Q: A phenylalanine sits in a loop at the binding site of this target, a bacterial L,D-TPase catalytic domain-containing protein.

The target sequence is: MEKADGHWKCVSDPIPAKVGRNGFALSGEKREGDGKTPSGIFLLKRTFGYEETVRTKMPYRQVSEVDLWVDDPNSPDYNQWVKQGETSAGSYEKMKREDEQYKYGIVIEYNTDPVIKGHGSAIFFHVWMAWGVPTAGCVAVSEEDMIKILEWLDPNAFPLIIMGIKNESEEGH

The starting minibinder, 67 residues long, is: MSRRELAREIVKRYEERAKKEDPEEVMEEFVEEASEKFSDEELLEYVAEADREEGVRYLEVYRNANN

Predicted complex (target, then binder):
Amino acid sequence: MEKADGHWKCVSDPIPAKVGRNGFALSGEKREGDGKTPSGIFLLKRTFGYEETVRTKMPYRQVSEVDLWVDDPNSPDYNQWVKQGETSAGSYEKMKREDEQYKYGIVIEYNTDPVIKGHGSAIFFHVWMAWGVPTAGCVAVSEEDMIKILEWLDPNAFPLIIMGIKNESEEGH
Amino acid sequence: MSRRELAREIVKRYEERAKKEDPEEVMEEFVEEASEKFSDEELLEYVAEADREEGVRYLEVYRNANN
Repeated sequence: MEKADGHWKCVSDPIPAKVGRNGFALSGEKREGDGKTPSGIFLLKRTFGYEETVRTKMPYRQVSEVDLWVDDPNSPDYNQWVKQGETSAGSYEKMKREDEQYKYGIVIEYNTDPVIKGHGSAIFFHVWMAWGVPTAGCVAVSEEDMIKILEWLDPNAFPLIIMGIKNESEEGH
Repeated sequence: MSRRELAREIVKRYEERAKKEDPEEVMEEFVEEASEKFSDEELLEYVAEADREEGVRYLEVYRNANN
């Protein structure tokens, strides 16, 4: 008998989220530095954060000062997670920031395999800087909501994120 | 076949395949096919609806189309 625990209860109450300051990019239109969150459907496979452990079933990696995510479109490591000293890239994000934004994070698998040069990088689901502050393309929620989402995700269910502009005329009753 | 029905058929097919094949590979193929066959709006409306009906875990991040 297979476990039926891959079924998520749909949380019927939406939670507040912030996206890129320039809104959503339609599929195929996102470019590095455009301030937009990509539209589409993407897998969630990897999580990271500052704490040694986190209450999650997802694969989790504590990040340190050596954890980098390359955002240089001219690098062969573009849009990849690397260690300091393992890349010749001209620019990257430090995954351990000076603020709390990456204290809890999930990689959104946008443009990660295969990687299209210049089409955008480092799209994470993470803790917002503050209420009302948009991102540069990531998706951000409160710390409390990130903790709940991380507890809720199950890698054996192969979780997805679907993002974009929604037409409300066809919502159910 | 309507677009809604197409979404249901595709989601159901991949759910059934995931029970018999390597589910990571199946779900990667699902994401690729869904991205090719459906517009962004259709993903949020029909594919998300079909995933919900089949019990697939997903998160929606959206902004309503009103200005």

What kind of evidence is there for comparing its mutants?

A: Every structure and binding effect here is computed, not measured. Each mutant is made from the running best and compared with it.

Q: In the binder's third helix, Glu41 rests against and hydrogen-bonds to target Asn167. What does E41S do?

A: Predicted binding is about unchanged. Serine only grazes target Ile165 and Asn167, so the glutamate's hydrogen bond seems to add little.

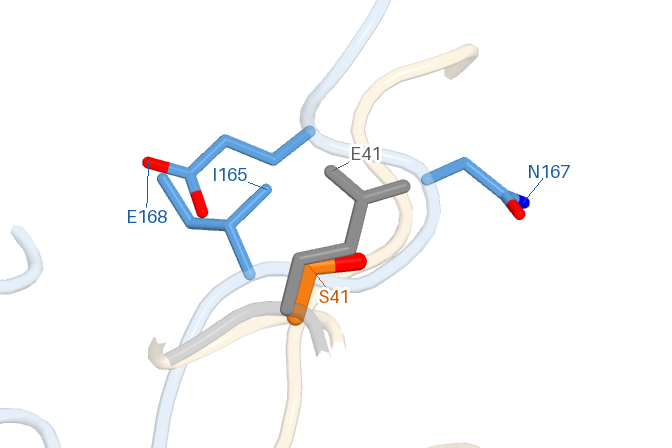
E41S is shown near target Ile165, Asn167 and Glu168, with the old side chain gray, the new one orange and target residues blue. Throughout, dashed lines are the polar contacts of just the one model drawn; the text goes by what most predictions agree on, which may be fewer bonds.

Q: Ala48, in the same helix, brushes target Ile162. How does A48G fare?

A: It ranks about level with the start. Glycine keeps that faint contact, suggesting the methyl group is dispensable.

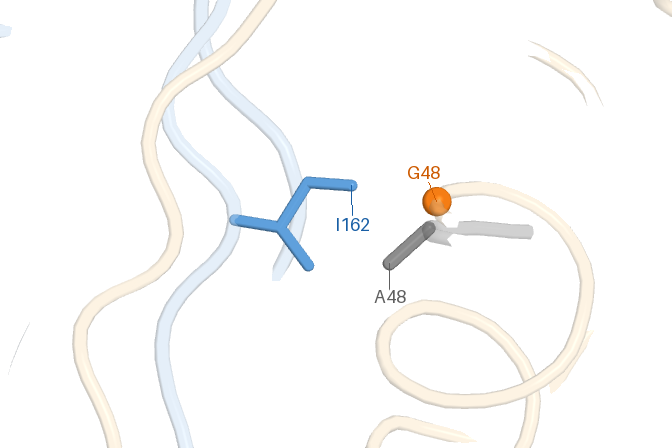
A48G is shown beside target Ile162.

Q: On the binder's strand, Glu60 forms a salt bridge with target Lys166. What about E60I?

A: The predicted effect is neutral. Isoleucine gives up the bridge and only just reaches target Ile162, so the charge pair appears unnecessary.

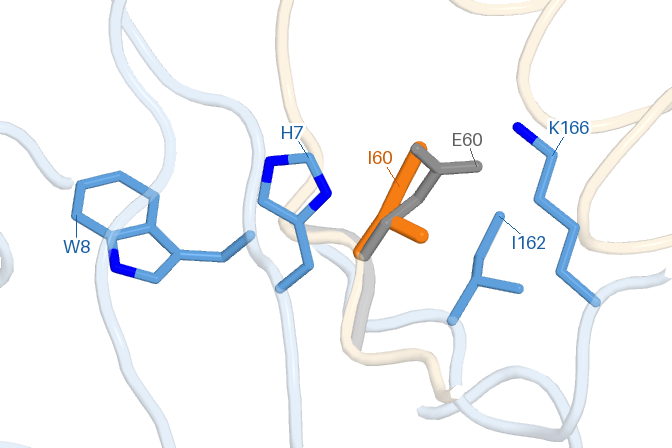
E60I is shown with target His7, Trp8, Ile162 and Lys166.

Q: R52I replaces a third-helix arginine that lies against target Cys10. Does that matter?

A: The ranking hardly moves. Isoleucine makes no lasting target contact, which suggests the arginine's contributes little.

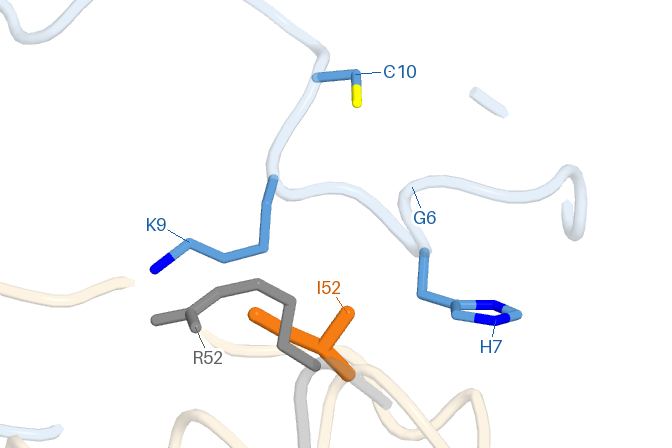
R52I is shown near target His7, Lys9 and Cys10.

Q: Leu44, also in the third helix, nestles against target Ile162, Gly164 and Lys166. What happens with L44Y?

A: Predicted binding is reduced. Tyrosine still meets Ile162 and Lys166 but loses Gly164, probably because its ring fits less closely than leucine.

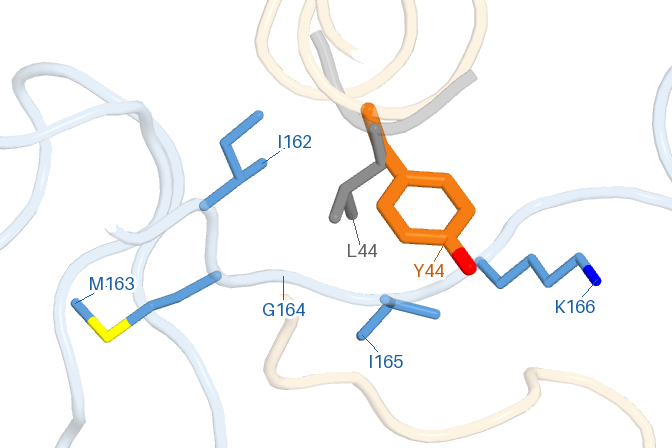
L44Y is shown against target residues Ile162 through Lys166.

Q: Met27, in the binder's second helix, contacts target Phe158 and Leu160. How does M27E compare?

A: It ranks far lower, and no reliable bound arrangement emerges. The likely cause is the cost of burying a charge against two hydrophobic side chains.

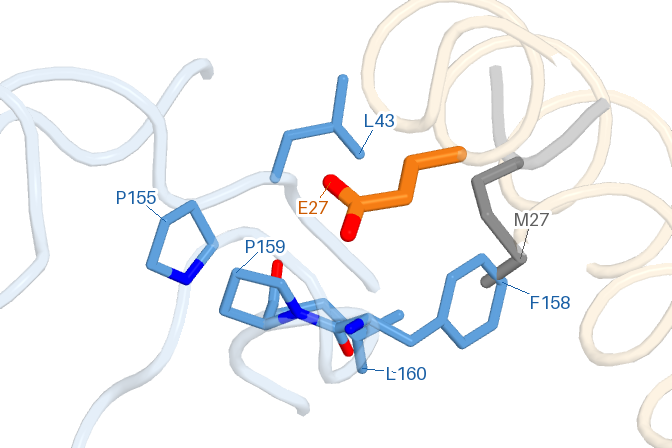
M27E is shown with target Leu43, Phe158 and Leu160.

Q: L44E changes the leucine that covers target Ile162, Gly164 and Lys166. What is the result?

A: It brings a large predicted loss. The binder's placement becomes uncertain, so new contacts cannot be assigned. Together with the tyrosine mutant, this suggests the position needs both hydrophobicity and a suitable shape, despite the nearby lysine.

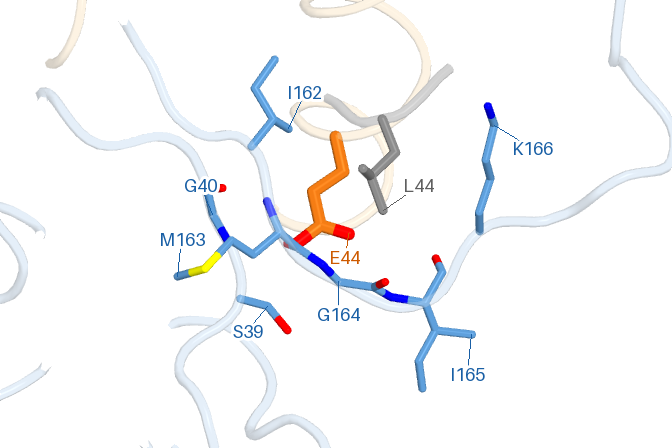
L44E is overlaid on the earlier design's pose, near target Gly40, Ile162, Gly164 and Lys166.

Q: And E41F, at the glutamate that bonds to target Asn167?

A: It scores below the start, which remains the running best. Phenylalanine merely skims target Ile165. Elsewhere, binder Phe30 loses target Leu160, binder Leu44 loses target Lys166, and binder Asp40 loses a hydrogen bond to target Ser27. The bulky ring may shift how the helices sit.

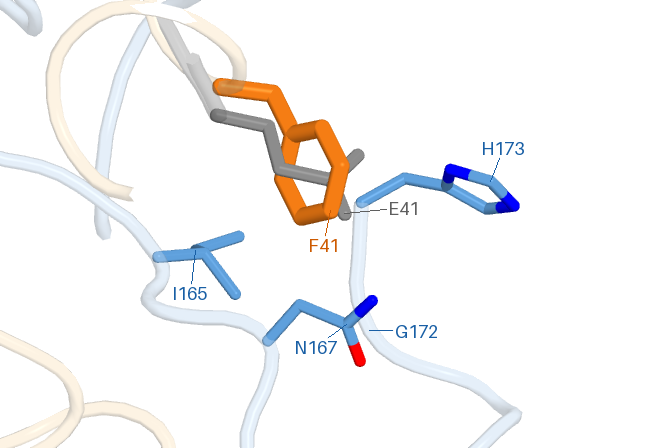
E41F is shown near target Ile165, Asn167 and His173.

Q: Glu15, in the binder's first helix, has no persistent contact with the target. What does E15V do?

A: It gives a large predicted gain and becomes the running best. Valine has no persistent contact in this mutant either, but binder Ala18 and Val56 now reach target Phe158, and binder Glu24 settles against target Lys45. The effect seems indirect, perhaps through better packing within the binder near Phe158.

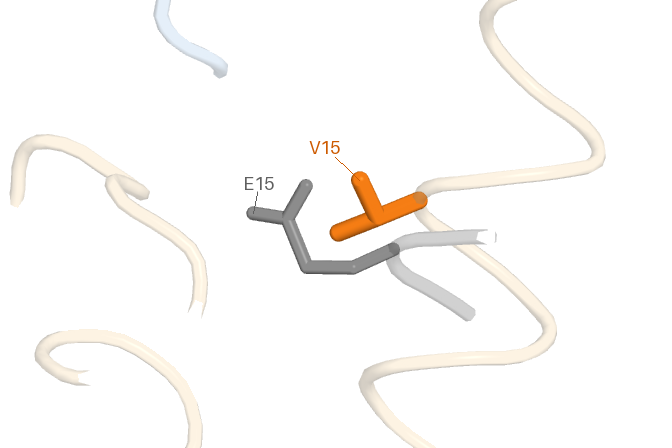
E15V is shown with no target residue close enough to draw.

Q: With Val15 carried forward, binder Glu41 still hydrogen-bonds to target Asn167. How does E41S fare here?

A: It is roughly level with the running best. Serine also bonds to Asn167, so a short polar group apparently suffices.

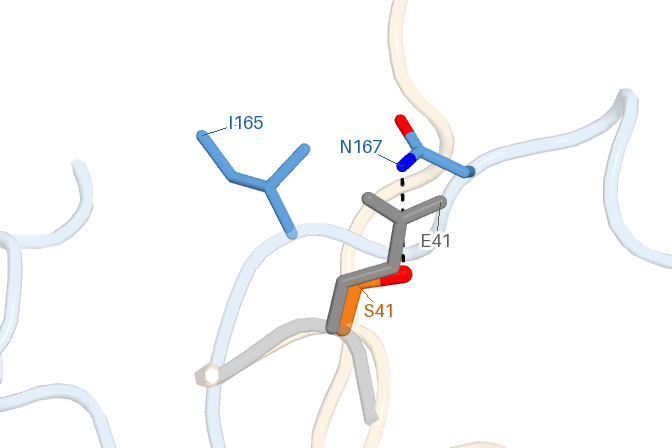
E41S is shown beside target Ile165 and Asn167.

Q: Asp40, in the third helix, touches target Ser39 and hydrogen-bonds to the side chain and backbone of target Ser27. What about D40Y?

A: The predicted effect is negative. Tyrosine leans on target Leu26 and Ser39 but forms neither bond, and the added packing probably cannot replace them.

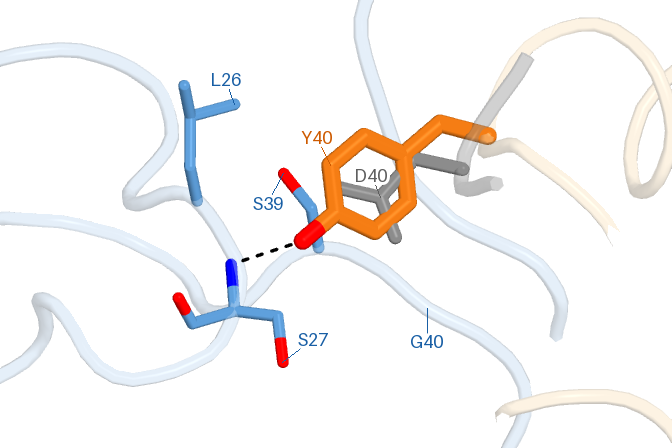
D40Y is shown with target Leu26, Ser27, Ser39 and Gly40.

Q: Further along that helix, Asp51 lightly touches target Ile41, Leu160 and Ile162. How does D51L rank?

A: It ranks higher and is carried forward with E15V. Leucine presses against Leu160, and a nonpolar side chain plausibly suits this greasy patch better than a carboxylate. Binder Asp40 also gains packing with target Ser27, although binder Arg57 loses its contacts with target Ala157 and Leu160, including backbone hydrogen bonds.

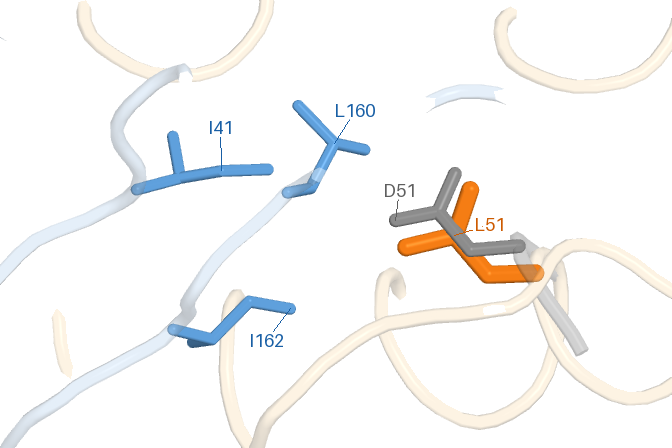
D51L is shown facing target Ile41, Leu160 and Ile162.

Q: In this running best, binder Glu41 both touches and bonds to target Asn167. What does E41S do now?

A: Predicted binding is essentially unchanged. Serine makes only glancing contact with target Ile165 and Asn167. Binder Pro23 replaces Ala18 and Val56 against target Phe158, and binder Arg57 regains target Ala157, shifts that may offset one another.

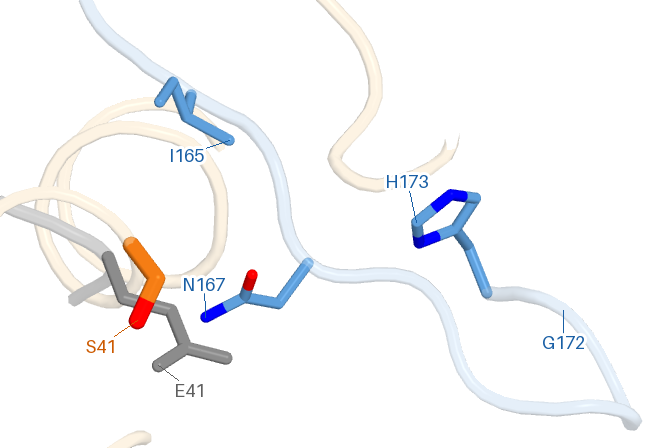
E41S is shown with target Ile165, Asn167, Gly172 and His173.

Q: And E41N, at that same contact with target Asn167?

A: There is no clear predicted gain or loss. Asparagine bonds to the backbone of Asn167. The same exchange occurs around target Phe158, and binder Asp40 loses its packing with target Ser27. Position 41 seems to accept several polar side chains.

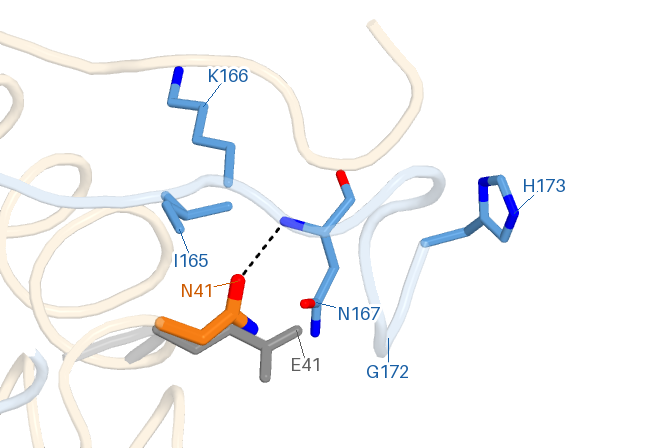
E41N is shown near target Ile165, Lys166 and Asn167.

Q: Tyr14, in the binder's first helix, grazes target Phe158. What happens with Y14N?

A: It scores about the same as the running best. Asparagine also grazes Phe158, so the tyrosine ring seems to offer little to the interface.

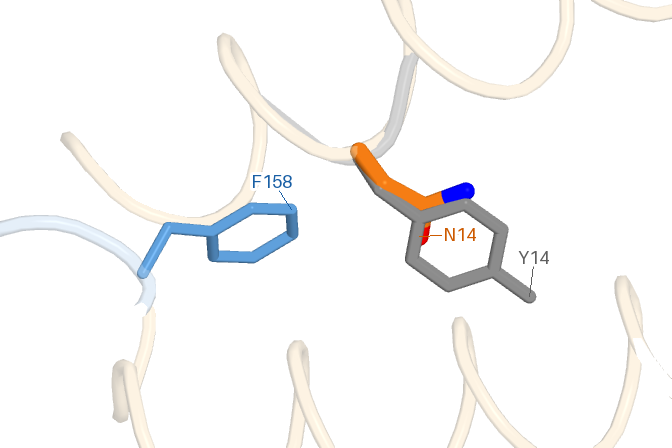
Y14N is shown beside target Phe158.

Q: E60W replaces the strand glutamate that pairs with target Lys166. How does it compare?

A: It ranks lower. Tryptophan lies against Lys166 and binder Arg57 gains target Ala157, but binder Tyr58 loses target Ile162. Since isoleucine drops the salt bridge without penalty, tryptophan's bulk is the likelier problem.

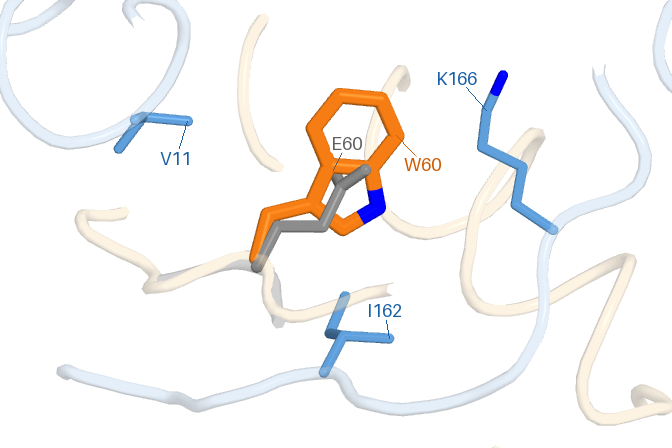
E60W is shown with target Val11, Ile162 and Lys166.

Q: Tyr58, on the same strand, sits against target Leu160 and Ile162. What does Y58V do?

A: Predicted binding is improved, making this the running best. Valine keeps only Ile162. Binder Arg57 regains packing and a backbone hydrogen bond with target Ala157, and binder Pro23 meets target Phe158. Binder Met27, Asp40 and Leu44 lose packing with target Leu160, Ser27 and Met163, respectively. These mixed changes do not settle the reason, though valine's preference for strands may help.

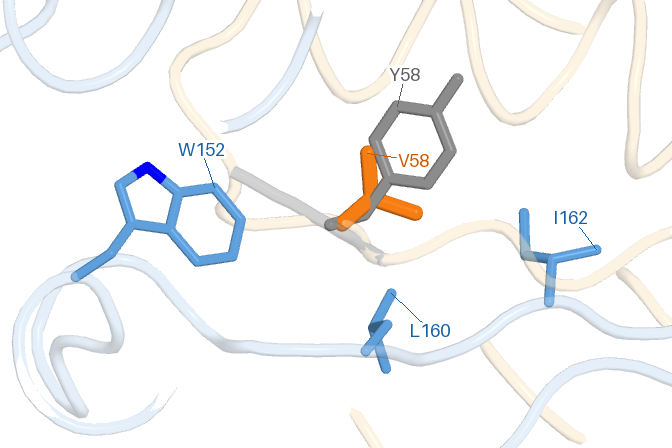
Y58V is shown with target Trp152, Leu160 and Ile162.

Q: Which design ranks highest overall?

A: E15V+D51L+Y58V, which scores far above the start. Its interface is predicted with confidence, and binder Val15 now touches target Phe158 directly.

Its sequence is: MSRRELAREIVKRYVERAKKEDPEEVMEEFVEEASEKFSDEELLEYVAEALREEGVRVLEVYRNANN

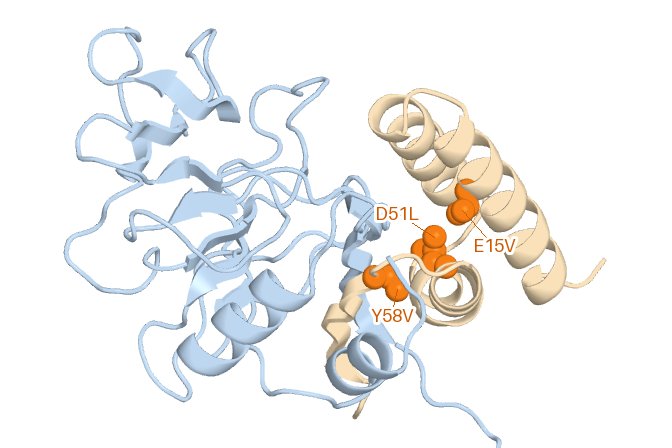
The whole final complex is shown with the target pale blue, the binder pale orange and the side chains of E15V+D51L+Y58V as orange spheres.

Q: What does this target want from a binder?

A: The predictions favor a strand that pairs with the target's backbone, beside helices that cover its hydrophobic surface. Binder Arg57, Leu59, Val61, Arg63 and Ala65 make backbone hydrogen bonds along the target from Ala157 to Lys166. Binder Leu59 tucks against target Phe125 and Trp152, and binder Val61 against target Val139 and Met163. No mutant tests those positions, so their importance is inferred from the modelled structure.

The mutants point to nonpolar side chains around target Phe158, Leu160 and Ile162: methionine at binder position 27, leucine at 44 and 51, and valine at 15 and 58. At the polar edge, binder position 40 favors aspartate, which can hydrogen-bond to target Ser27, while 41 accepts glutamate, serine or asparagine. Binder positions 14, 48 and 52 tolerate the mutations tried, and 60 tolerates isoleucine.

Above all, the predictions argue against a negative charge at binder position 27 or 44, and then against large aromatic rings at 40, 41, 44 and 60.